# A nanobody against the ester cyclase from Aequorivita

Target, ester cyclase from Aequorivita (possibly one domain of it): MVDLNISYLERKIIMSKERNIQAQETFGDAVNSGNLENIRGVVSENVKDHDPAEIQGKGAQGFIDFFSMMRKAFPDFKVDVKHMVTDEENVSFAYTASGTHKGNFMGISPTGKSFQVRGMQISRFEDGKLIERWGSTDELGILKQLGFDPTS

Starting binder, a nanobody numbered sequentially along its chain: QVQLQESGGGSVQAGGSLKLSCAASGRNFNAIIMGWFRQAPGQDREFVATIALDGYTRYADSVKGRFTISRDNAKNTGYLQMNSLKPEDTAVYYCAASHLMGRLDRGVGVYWGQGTQVTVSS

The two are predicted to dock like this:
Amino acid sequence: MVDLNISYLERKIIMSKERNIQAQETFGDAVNSGNLENIRGVVSENVKDHDPAEIQGKGAQGFIDFFSMMRKAFPDFKVDVKHMVTDEENVSFAYTASGTHKGNFMGISPTGKSFQVRGMQISRFEDGKLIERWGSTDELGILKQLGFDPTS
Amino acid sequence: QVQLQESGGGSVQAGGSLKLSCAASGRNFNAIIMGWFRQAPGQDREFVATIALDGYTRYADSVKGRFTISRDNAKNTGYLQMNSLKPEDTAVYYCAASHLMGRLDRGVGVYWGQGTQVTVSS
């Protein structure tokens, strides 16, 4: 009796984790492929981003517009997940973000240089849709690798 | 270290205009985002406007159409042109700047000025 109830709960947790992982992978695939409209399918209309970029608007459109800007500046922009930890509602991951500076980046003319930096994110999901995120990318590292050190 | 110095505050009658300036001093400071916040007595500091290095701007709803943020990157200086001022615009205005792309109201990686008083009388 107890073992059956534990097994059922464990299976429910596994299915929830798998659904949320798939949603996060859909988001990442959209970013990496440039098919950014696919982001809408995995983001709640009431999503809360705790760490938005200054130019980032609200909701799914905010993410779409931000990554559109990033891909214009860095046409090969890529987020490569290196490690992932999950529970029933959260997907947390370490990633590498990379790109080659071939377009205007927030007023910085193309340098032709490349960057590769660490990032971390916690994504909280409800019913396979992103409802909340925290994230930090090594932005100073990007600037330094492109030849700009705002701290010198 | 980086220092931000506001200027251009003062007293005006409702409907008047003021232009605030924020000069960054120190070594080679290259702000990605510059902005203005304000705080009235007894209130939380509130977002007013930001401008990115590439010219992208964002405004609080309460100031859209009346305030214009700009920057002169060669002078490392930001500006806030405030038109059609109302008594509710009375506050200490703080300049803020960051090397990062994140929003200034997060507080992470943000340099702040000491503030300049703006008083709008009826």

Every structure, contact and binding effect described here is computed by a model, not measured in an experiment.

## CDR2 and CDR3 around Glu54 and Met106

What does p.Ala52Val do in the binder's CDR2? In the starting design, Ala52 makes only marginal contact with the target's Met106.

Result: The predicted effect is strongly positive, and Val52 enters the parent sequence. Val52 now sits against both Glu54 and Met106 of the target. The likely reason is size: a larger nonpolar side chain offers Met106 more surface than alanine's single methyl group.

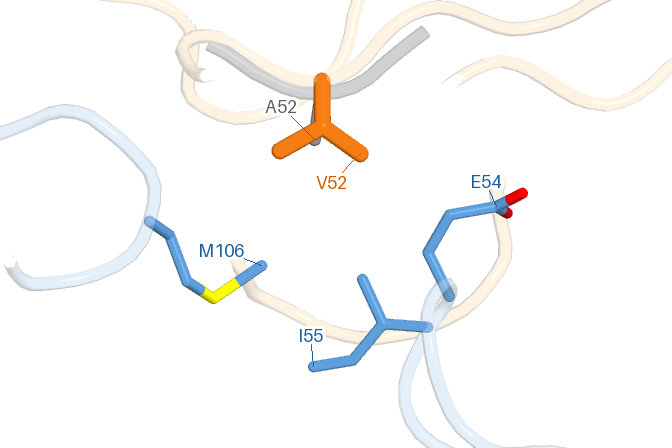
Close-up of p.Ala52Val with target residues Glu54, Ile55 and Met106 in blue, the old side chain in gray and the new one in orange. These views use one predicted model apiece and draw its polar contacts as dashes; some don't hold up in repeat predictions, and the text doesn't count them.

Can an aromatic ring stand in for a charge in CDR3, as in p.Arg103Phe? Arg103 contacts the target's Pro52 and Glu54, shares a backbone-to-backbone hydrogen bond with Pro52, and uses its side chain to hydrogen-bond to the backbone of Gln56.

Result: The variant is far inferior by the score, so the parent sequence stands. The model finds no placement it trusts, so no new contacts can be read. Phenylalanine can neither make the side-chain hydrogen bond nor offer a positive charge near acidic Glu54, which probably matters here.

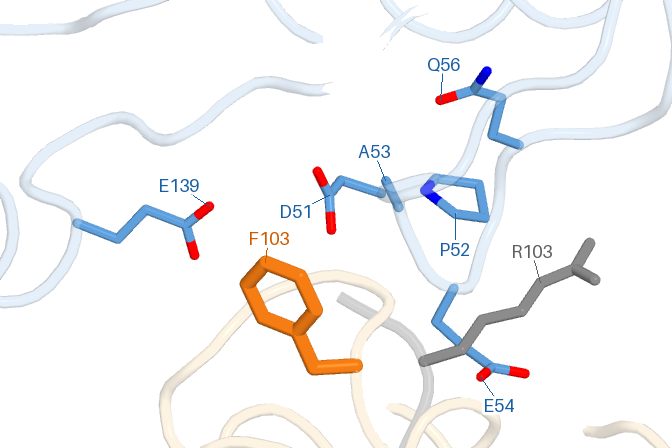
Close-up of p.Arg103Phe, with the variant laid onto the earlier design's pose, and target residues Pro52, Glu54 and Gln56 among those drawn.

What follows from p.Leu53Met + p.Arg58Tyr, both in CDR2? Leu53 rests against the target's Gly107, while Arg58 forms a salt bridge with Glu54.

Result: Predicted binding is much weaker, and neither substitution is kept. Again the model gives no reliable pose. Tyrosine is neutral and cannot replace the salt bridge, a plausible cause, but this round cannot separate the two changes.

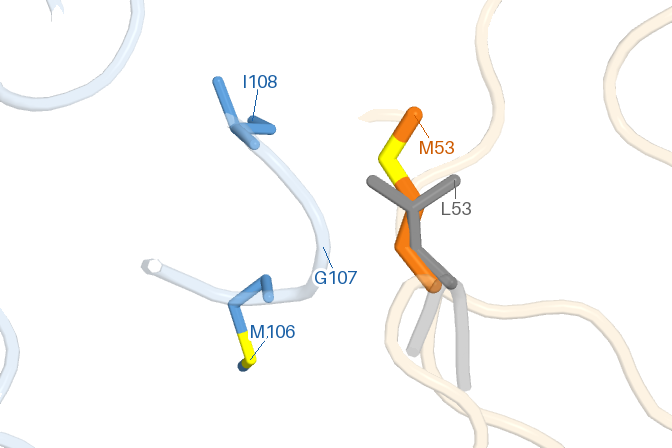
Close-up of p.Leu53Met with target residues Met106, Gly107 and Ile108.

How does CDR2 respond to p.Asp54Val + p.Arg58Gly? Asp54 touches the target's Met106 and pairs with it backbone to backbone; Arg58 holds its salt bridge with Glu54.

Result: The pair is predicted to be highly deleterious, leaving the parent sequence unchanged. No dependable pose emerges. Glycine has no side chain to answer Glu54's charge, which may contribute, though the share owed to position 54 is unknown.

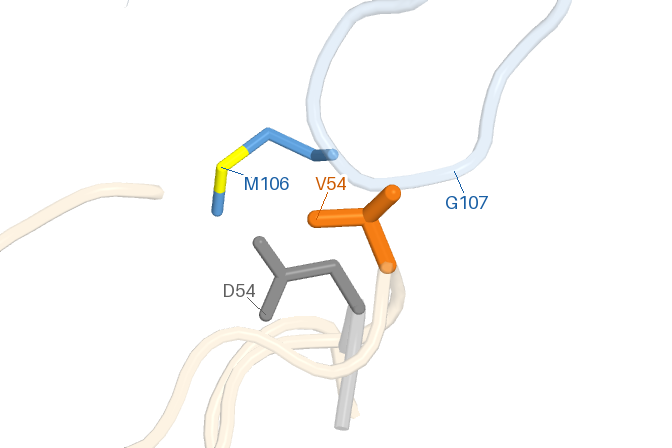
Close-up of p.Asp54Val with target residues Met106 and Gly107.

## The CDR3 tip near Pro150 and Glu139

What do p.His99Phe + p.Gly102Arg bring to CDR3? His99 sits against the target's Pro150. Gly102 lies at the edge of contact with Pro52, Ala53, Glu54 and Glu139.

Result: The double variant is superior by the score, and both substitutions join the parent sequence. Phe99 keeps the Pro150 contact, while Arg102 gains a salt bridge with Glu139 and a hydrogen bond to it from its own backbone. In CDR1, Arg27 now reaches Ser152 and Phe29 meets Phe148. The new pairing of opposite charges probably helps, but the gain cannot be divided between the two changes.

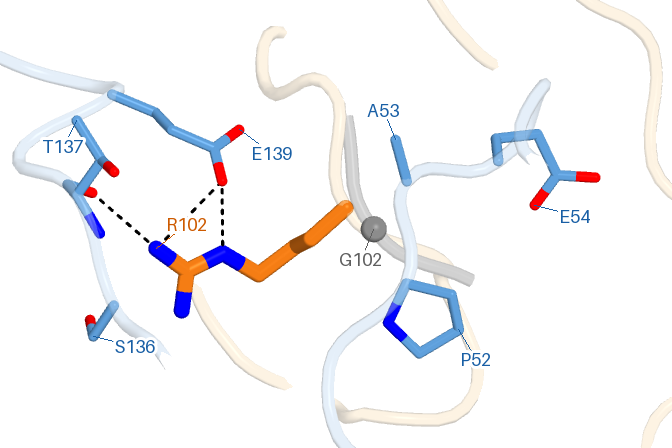
Close-up of p.Gly102Arg with target residues Pro52, Ala53, Glu54, Ser136, Thr137 and Glu139.

Does p.Arg58Leu + p.Leu100Lys suit this surface? Arg58 in CDR2 is salt-bridged to the target's Glu54, and Leu100 in CDR3 lies against Glu139.

Result: Predicted binding is far weaker, so both positions revert. The model offers no trustworthy pose. Leucine at 58 cannot pair with Glu54, a likely cost; why a lysine near Glu139 does not compensate is not something the contacts show.

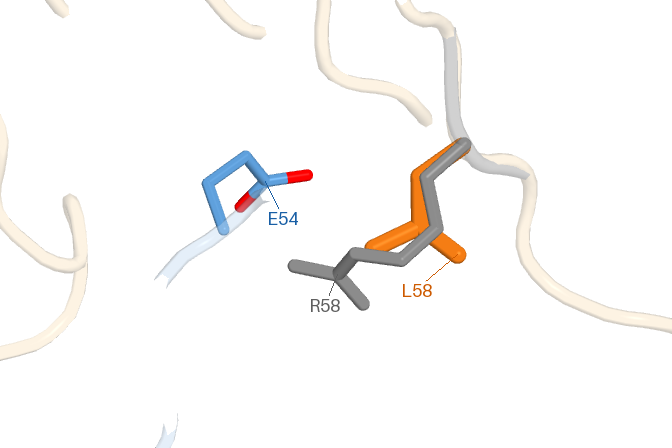
Close-up of p.Arg58Leu, with the variant laid onto the earlier design's pose, and target residue Glu54.

## CDR2 against Met106, and CDR1 beside Phe148

What happens in CDR2 with p.Thr50Ser + p.Asp54Trp? Thr50 contacts and hydrogen-bonds to the target's Glu54, and Asp54 touches Met106.

Result: The predicted effect is strongly negative, and the parent sequence is retained. Ser50 keeps its hydrogen bond, and Trp54 gains one to the backbone of Met106 plus contacts with Ile108 and Leu143. Yet the whole pose shifts, and Arg27 and Phe29 lose their contacts with Ser152 and Phe148. Tryptophan's bulk may force that shift, although the paired change leaves this open.

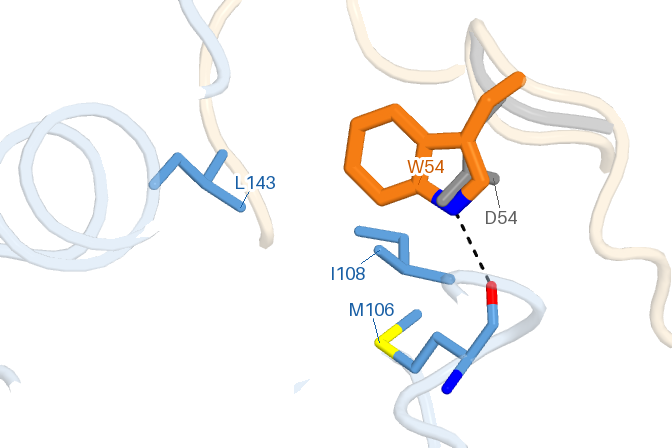
Close-up of p.Asp54Trp, with the old binder laid onto the new pose, and target residues Met106, Ile108 and Leu143.

Is the aromatic ring in CDR1 needed, or will p.Phe29Ser do? Phe29 rests against the target's Phe148 and Pro150.

Result: The substitution is predicted to be deleterious and is dropped. Ser29 keeps only a faint contact with Phe148, while Arg102 gains a hydrogen bond to the backbone of Asp51. A small polar side chain probably gives up nonpolar contact that the new bond does not repay.

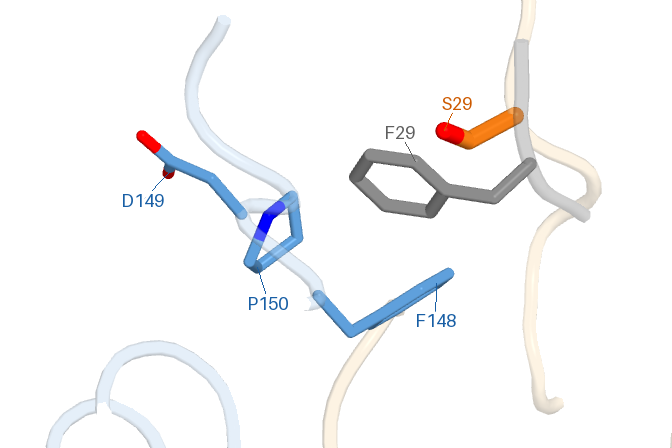
Close-up of p.Phe29Ser with target residues Phe148, Asp149 and Pro150.

How do p.Leu53Ile + p.Phe99Gln fare together? Leu53 in CDR2 meets the target's Gly107, and Phe99 in CDR3 meets Pro150.

Result: By the score this version is far inferior, and the parent sequence holds. Ile53 turns to Met106 and Gln99 still touches Pro150, but Val52 and Asp54 lose Met106 and Phe29 loses Phe148. Polar glutamine may suit nonpolar Pro150 less well than phenylalanine; the separate effects remain unknown.

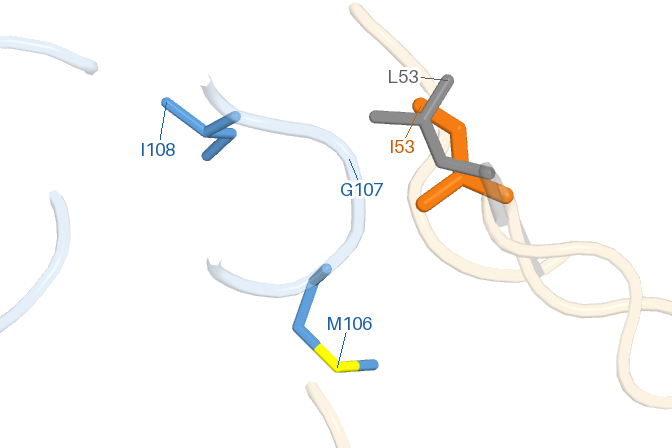
Close-up of p.Leu53Ile with target residues Met106, Gly107 and Ile108.

## CDR1 at Met106 and CDR3 beside Glu139

What is the effect of p.Ile32Leu + p.Leu100Gly? Ile32 in CDR1 touches the target's Met106 and Ile108, and Leu100 in CDR3 lies against Glu139.

Result: The pair is predicted to be beneficial, and both changes enter the parent sequence. Leu32 keeps Met106 but not Ile108, and Gly100 is almost out of reach of Glu139. Asp54 regains its backbone pairing with Met106, and Arg102 reaches Ala53 and the backbone of Asp51. A nonpolar side chain beside a charged glutamate may be little loss, but credit cannot be assigned to either change.

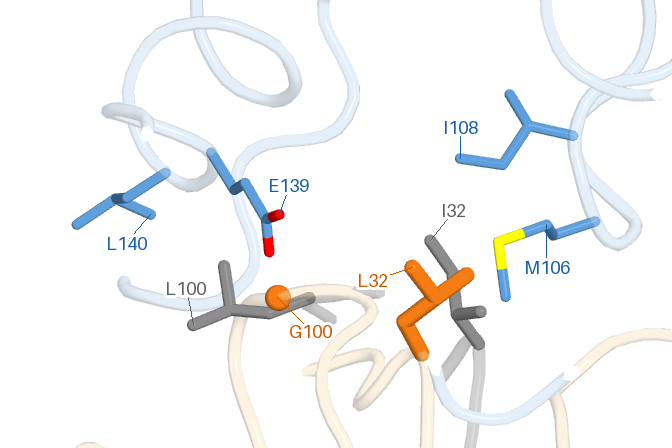
Close-up of p.Ile32Leu + p.Leu100Gly with target residues Met106, Ile108, Glu139 and Leu140.

## The loop edges near Ser152 and Asp51

Do p.Asn28His + p.Leu104Lys improve the margins? Asn28 in CDR1 grazes the target's Asp149, Pro150 and Ser152, and Leu104 in CDR3 grazes Glu54.

Result: Predicted binding is weaker, and the parent sequence remains. His28 has no lasting contact and Lys104 stays marginal. Arg103 gains hydrogen bonds to the backbones of Ala53 and Glu54, but Arg106 loses its salt bridge with Asp51. That lost charge pairing may explain the decline, whichever substitution causes it.

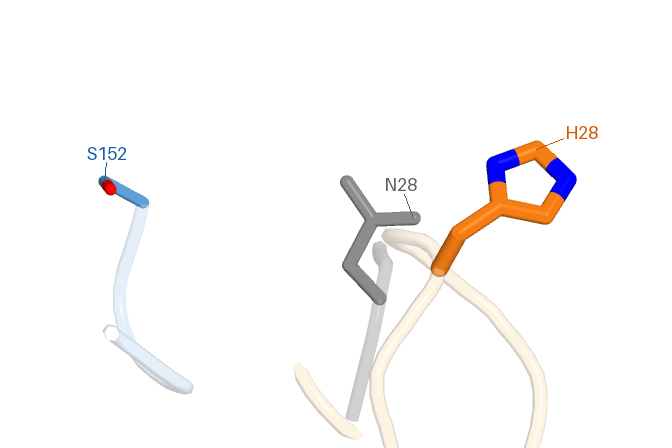
Close-up of p.Asn28His with target residue Ser152.

What does p.Phe29Ser + p.Arg106Tyr change? In the current parent sequence Phe29 has no steady target contact, while Arg106 touches the target's Asp51 and Pro52 and is salt-bridged to Asp51.

Result: The combination is inferior by the score and is not carried forward. Ser29 only skims Asp149 and Pro150, and Tyr106 contacts His50 and Pro52. Neutral tyrosine cannot form the salt bridge with Asp51, a probable part of the cost.

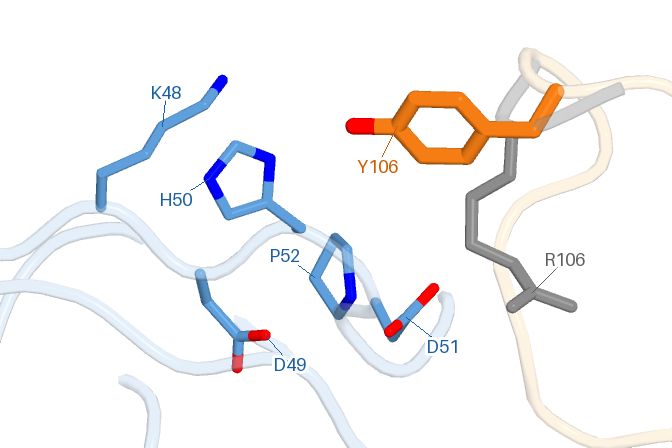
Close-up of p.Arg106Tyr with target residues Lys48, Asp49, His50, Asp51 and Pro52.

Does the same CDR3 change behave differently in p.Arg106Tyr + p.Gly109Asp? Arg106 still pairs with the target's Asp51; Gly109 makes no steady contact.

Result: The predicted effect is negative, and the parent sequence is kept. Tyr106 again meets His50 and Pro52, and Asp109 stays clear of the target. Arg102 gains a hydrogen bond to Ser136 and moves out of range of like-charged Arg133, but losing the Asp51 salt bridge may outweigh this.

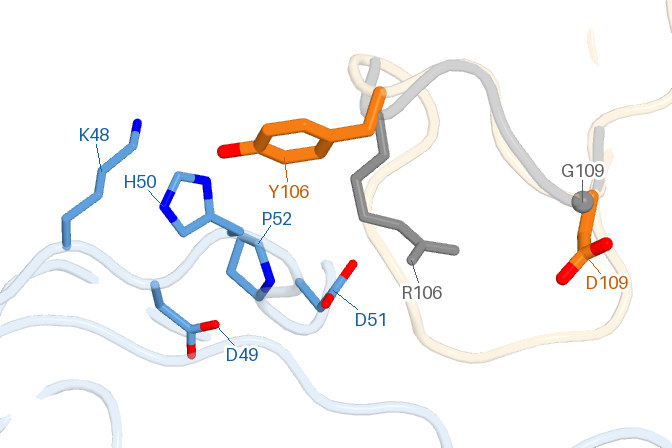
Close-up of p.Arg106Tyr + p.Gly109Asp with target residues Lys48, Asp49, His50, Asp51 and Pro52.

And with a CDR1 partner, p.Ala31Leu + p.Arg106Tyr? Ala31 has no steady target contact, and Arg106 holds Asp51 as before.

Result: This version too is predicted to be deleterious, so the parent sequence stays. Leu31 finds no steady contact, and Tyr106 sits by His50 and Pro52. Here Arg102 forms its own salt bridge with Asp51, so a lost charge pair alone does not explain the result.

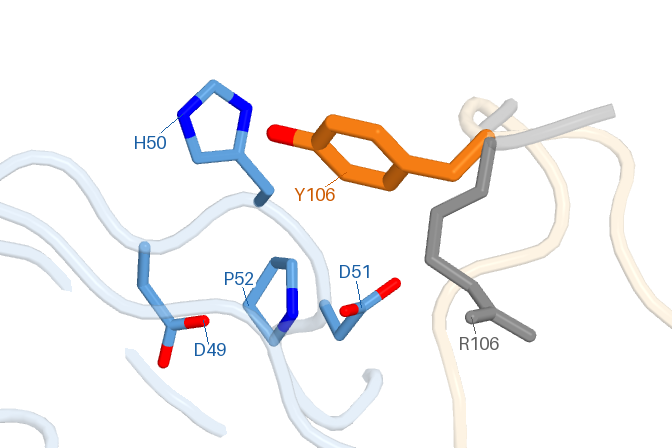
Close-up of p.Arg106Tyr with target residues Asp49, His50, Asp51 and Pro52.

## CDR2 at Met106 and Gly107

What does p.Leu53Val + p.Asp54Tyr do? Leu53 touches the target's Gly107 and Phe148; Asp54 contacts Met106 and pairs with its backbone.

Result: Predicted binding is much weaker, and neither change is adopted. Val53 moves to Met106, and Tyr54 touches Met106 and Gly107 without the backbone pairing. Arg106 also loses Asp51. Tyrosine's bulk may disturb the fit, but the round does not isolate it.

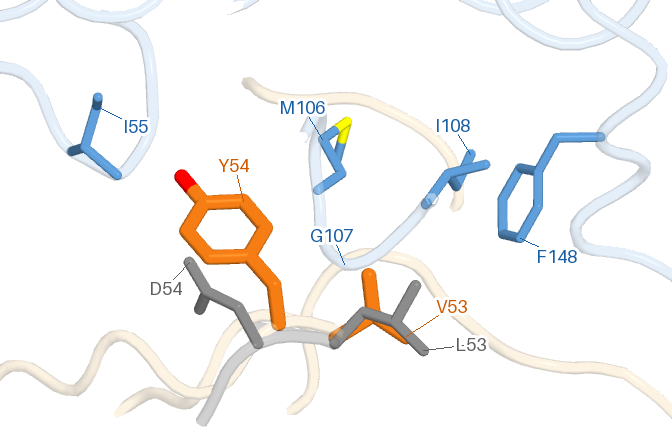
Close-up of p.Leu53Val + p.Asp54Tyr with target residues Ile55, Met106, Gly107, Ile108 and Phe148.

## The complete interface

The best design overall carries p.Ala52Val, p.His99Phe, p.Gly102Arg, p.Ile32Leu and p.Leu100Gly, and its predicted binding is far stronger than the starting design's: QVQLQESGGGSVQAGGSLKLSCAASGRNFNALIMGWFRQAPGQDREFVATIVLDGYTRYADSVKGRFTISRDNAKNTGYLQMNSLKPEDTAVYYCAASFGMRRLDRGVGVYWGQGTQVTVSS

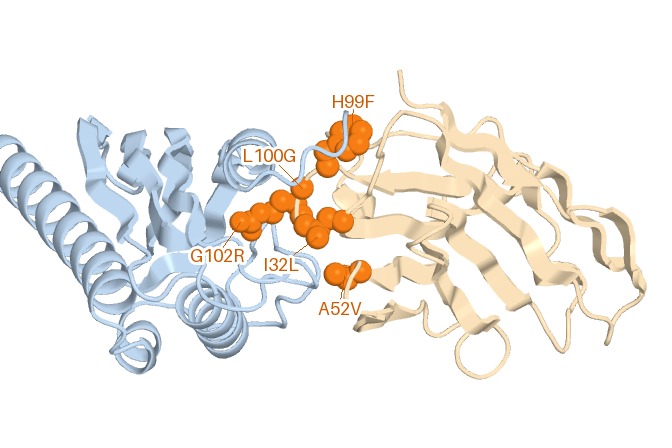
The whole final complex, with the target in pale blue, the binder in pale orange and the side chains that differ from the start as orange spheres.

## What this target wants from a binder

The predictions favor positive charge facing the target's acidic residues. Arg103 has the clearest support, since its replacement by phenylalanine is tested alone. Arg58, opposite Glu54, fails as tyrosine, glycine or leucine, and Arg106, near Asp51, fails as tyrosine, though always alongside another change. Arg102 adds a salt bridge with Glu139, but arrives together with Phe99.

Met106 favors a modest nonpolar side chain: valine at 52 is a clear gain by itself. Next to it, Asp54 is best left alone, as valine, tryptophan and tyrosine all accompany large predicted losses. Leu53 also looks worth keeping, with the same doubt about its partners.

Near Phe148 and Pro150, aromatic residues at 29 and 99 seem to suit the surface. Serine at 29 is worse on its own; the case for Phe99 rests on paired changes. At 100, glycine is tolerated in a winning pair, so filling that spot seems unnecessary.

What to avoid, then, is neutralizing the arginines, adding bulk at 54, or trading nonpolar contact for small polar groups at 29.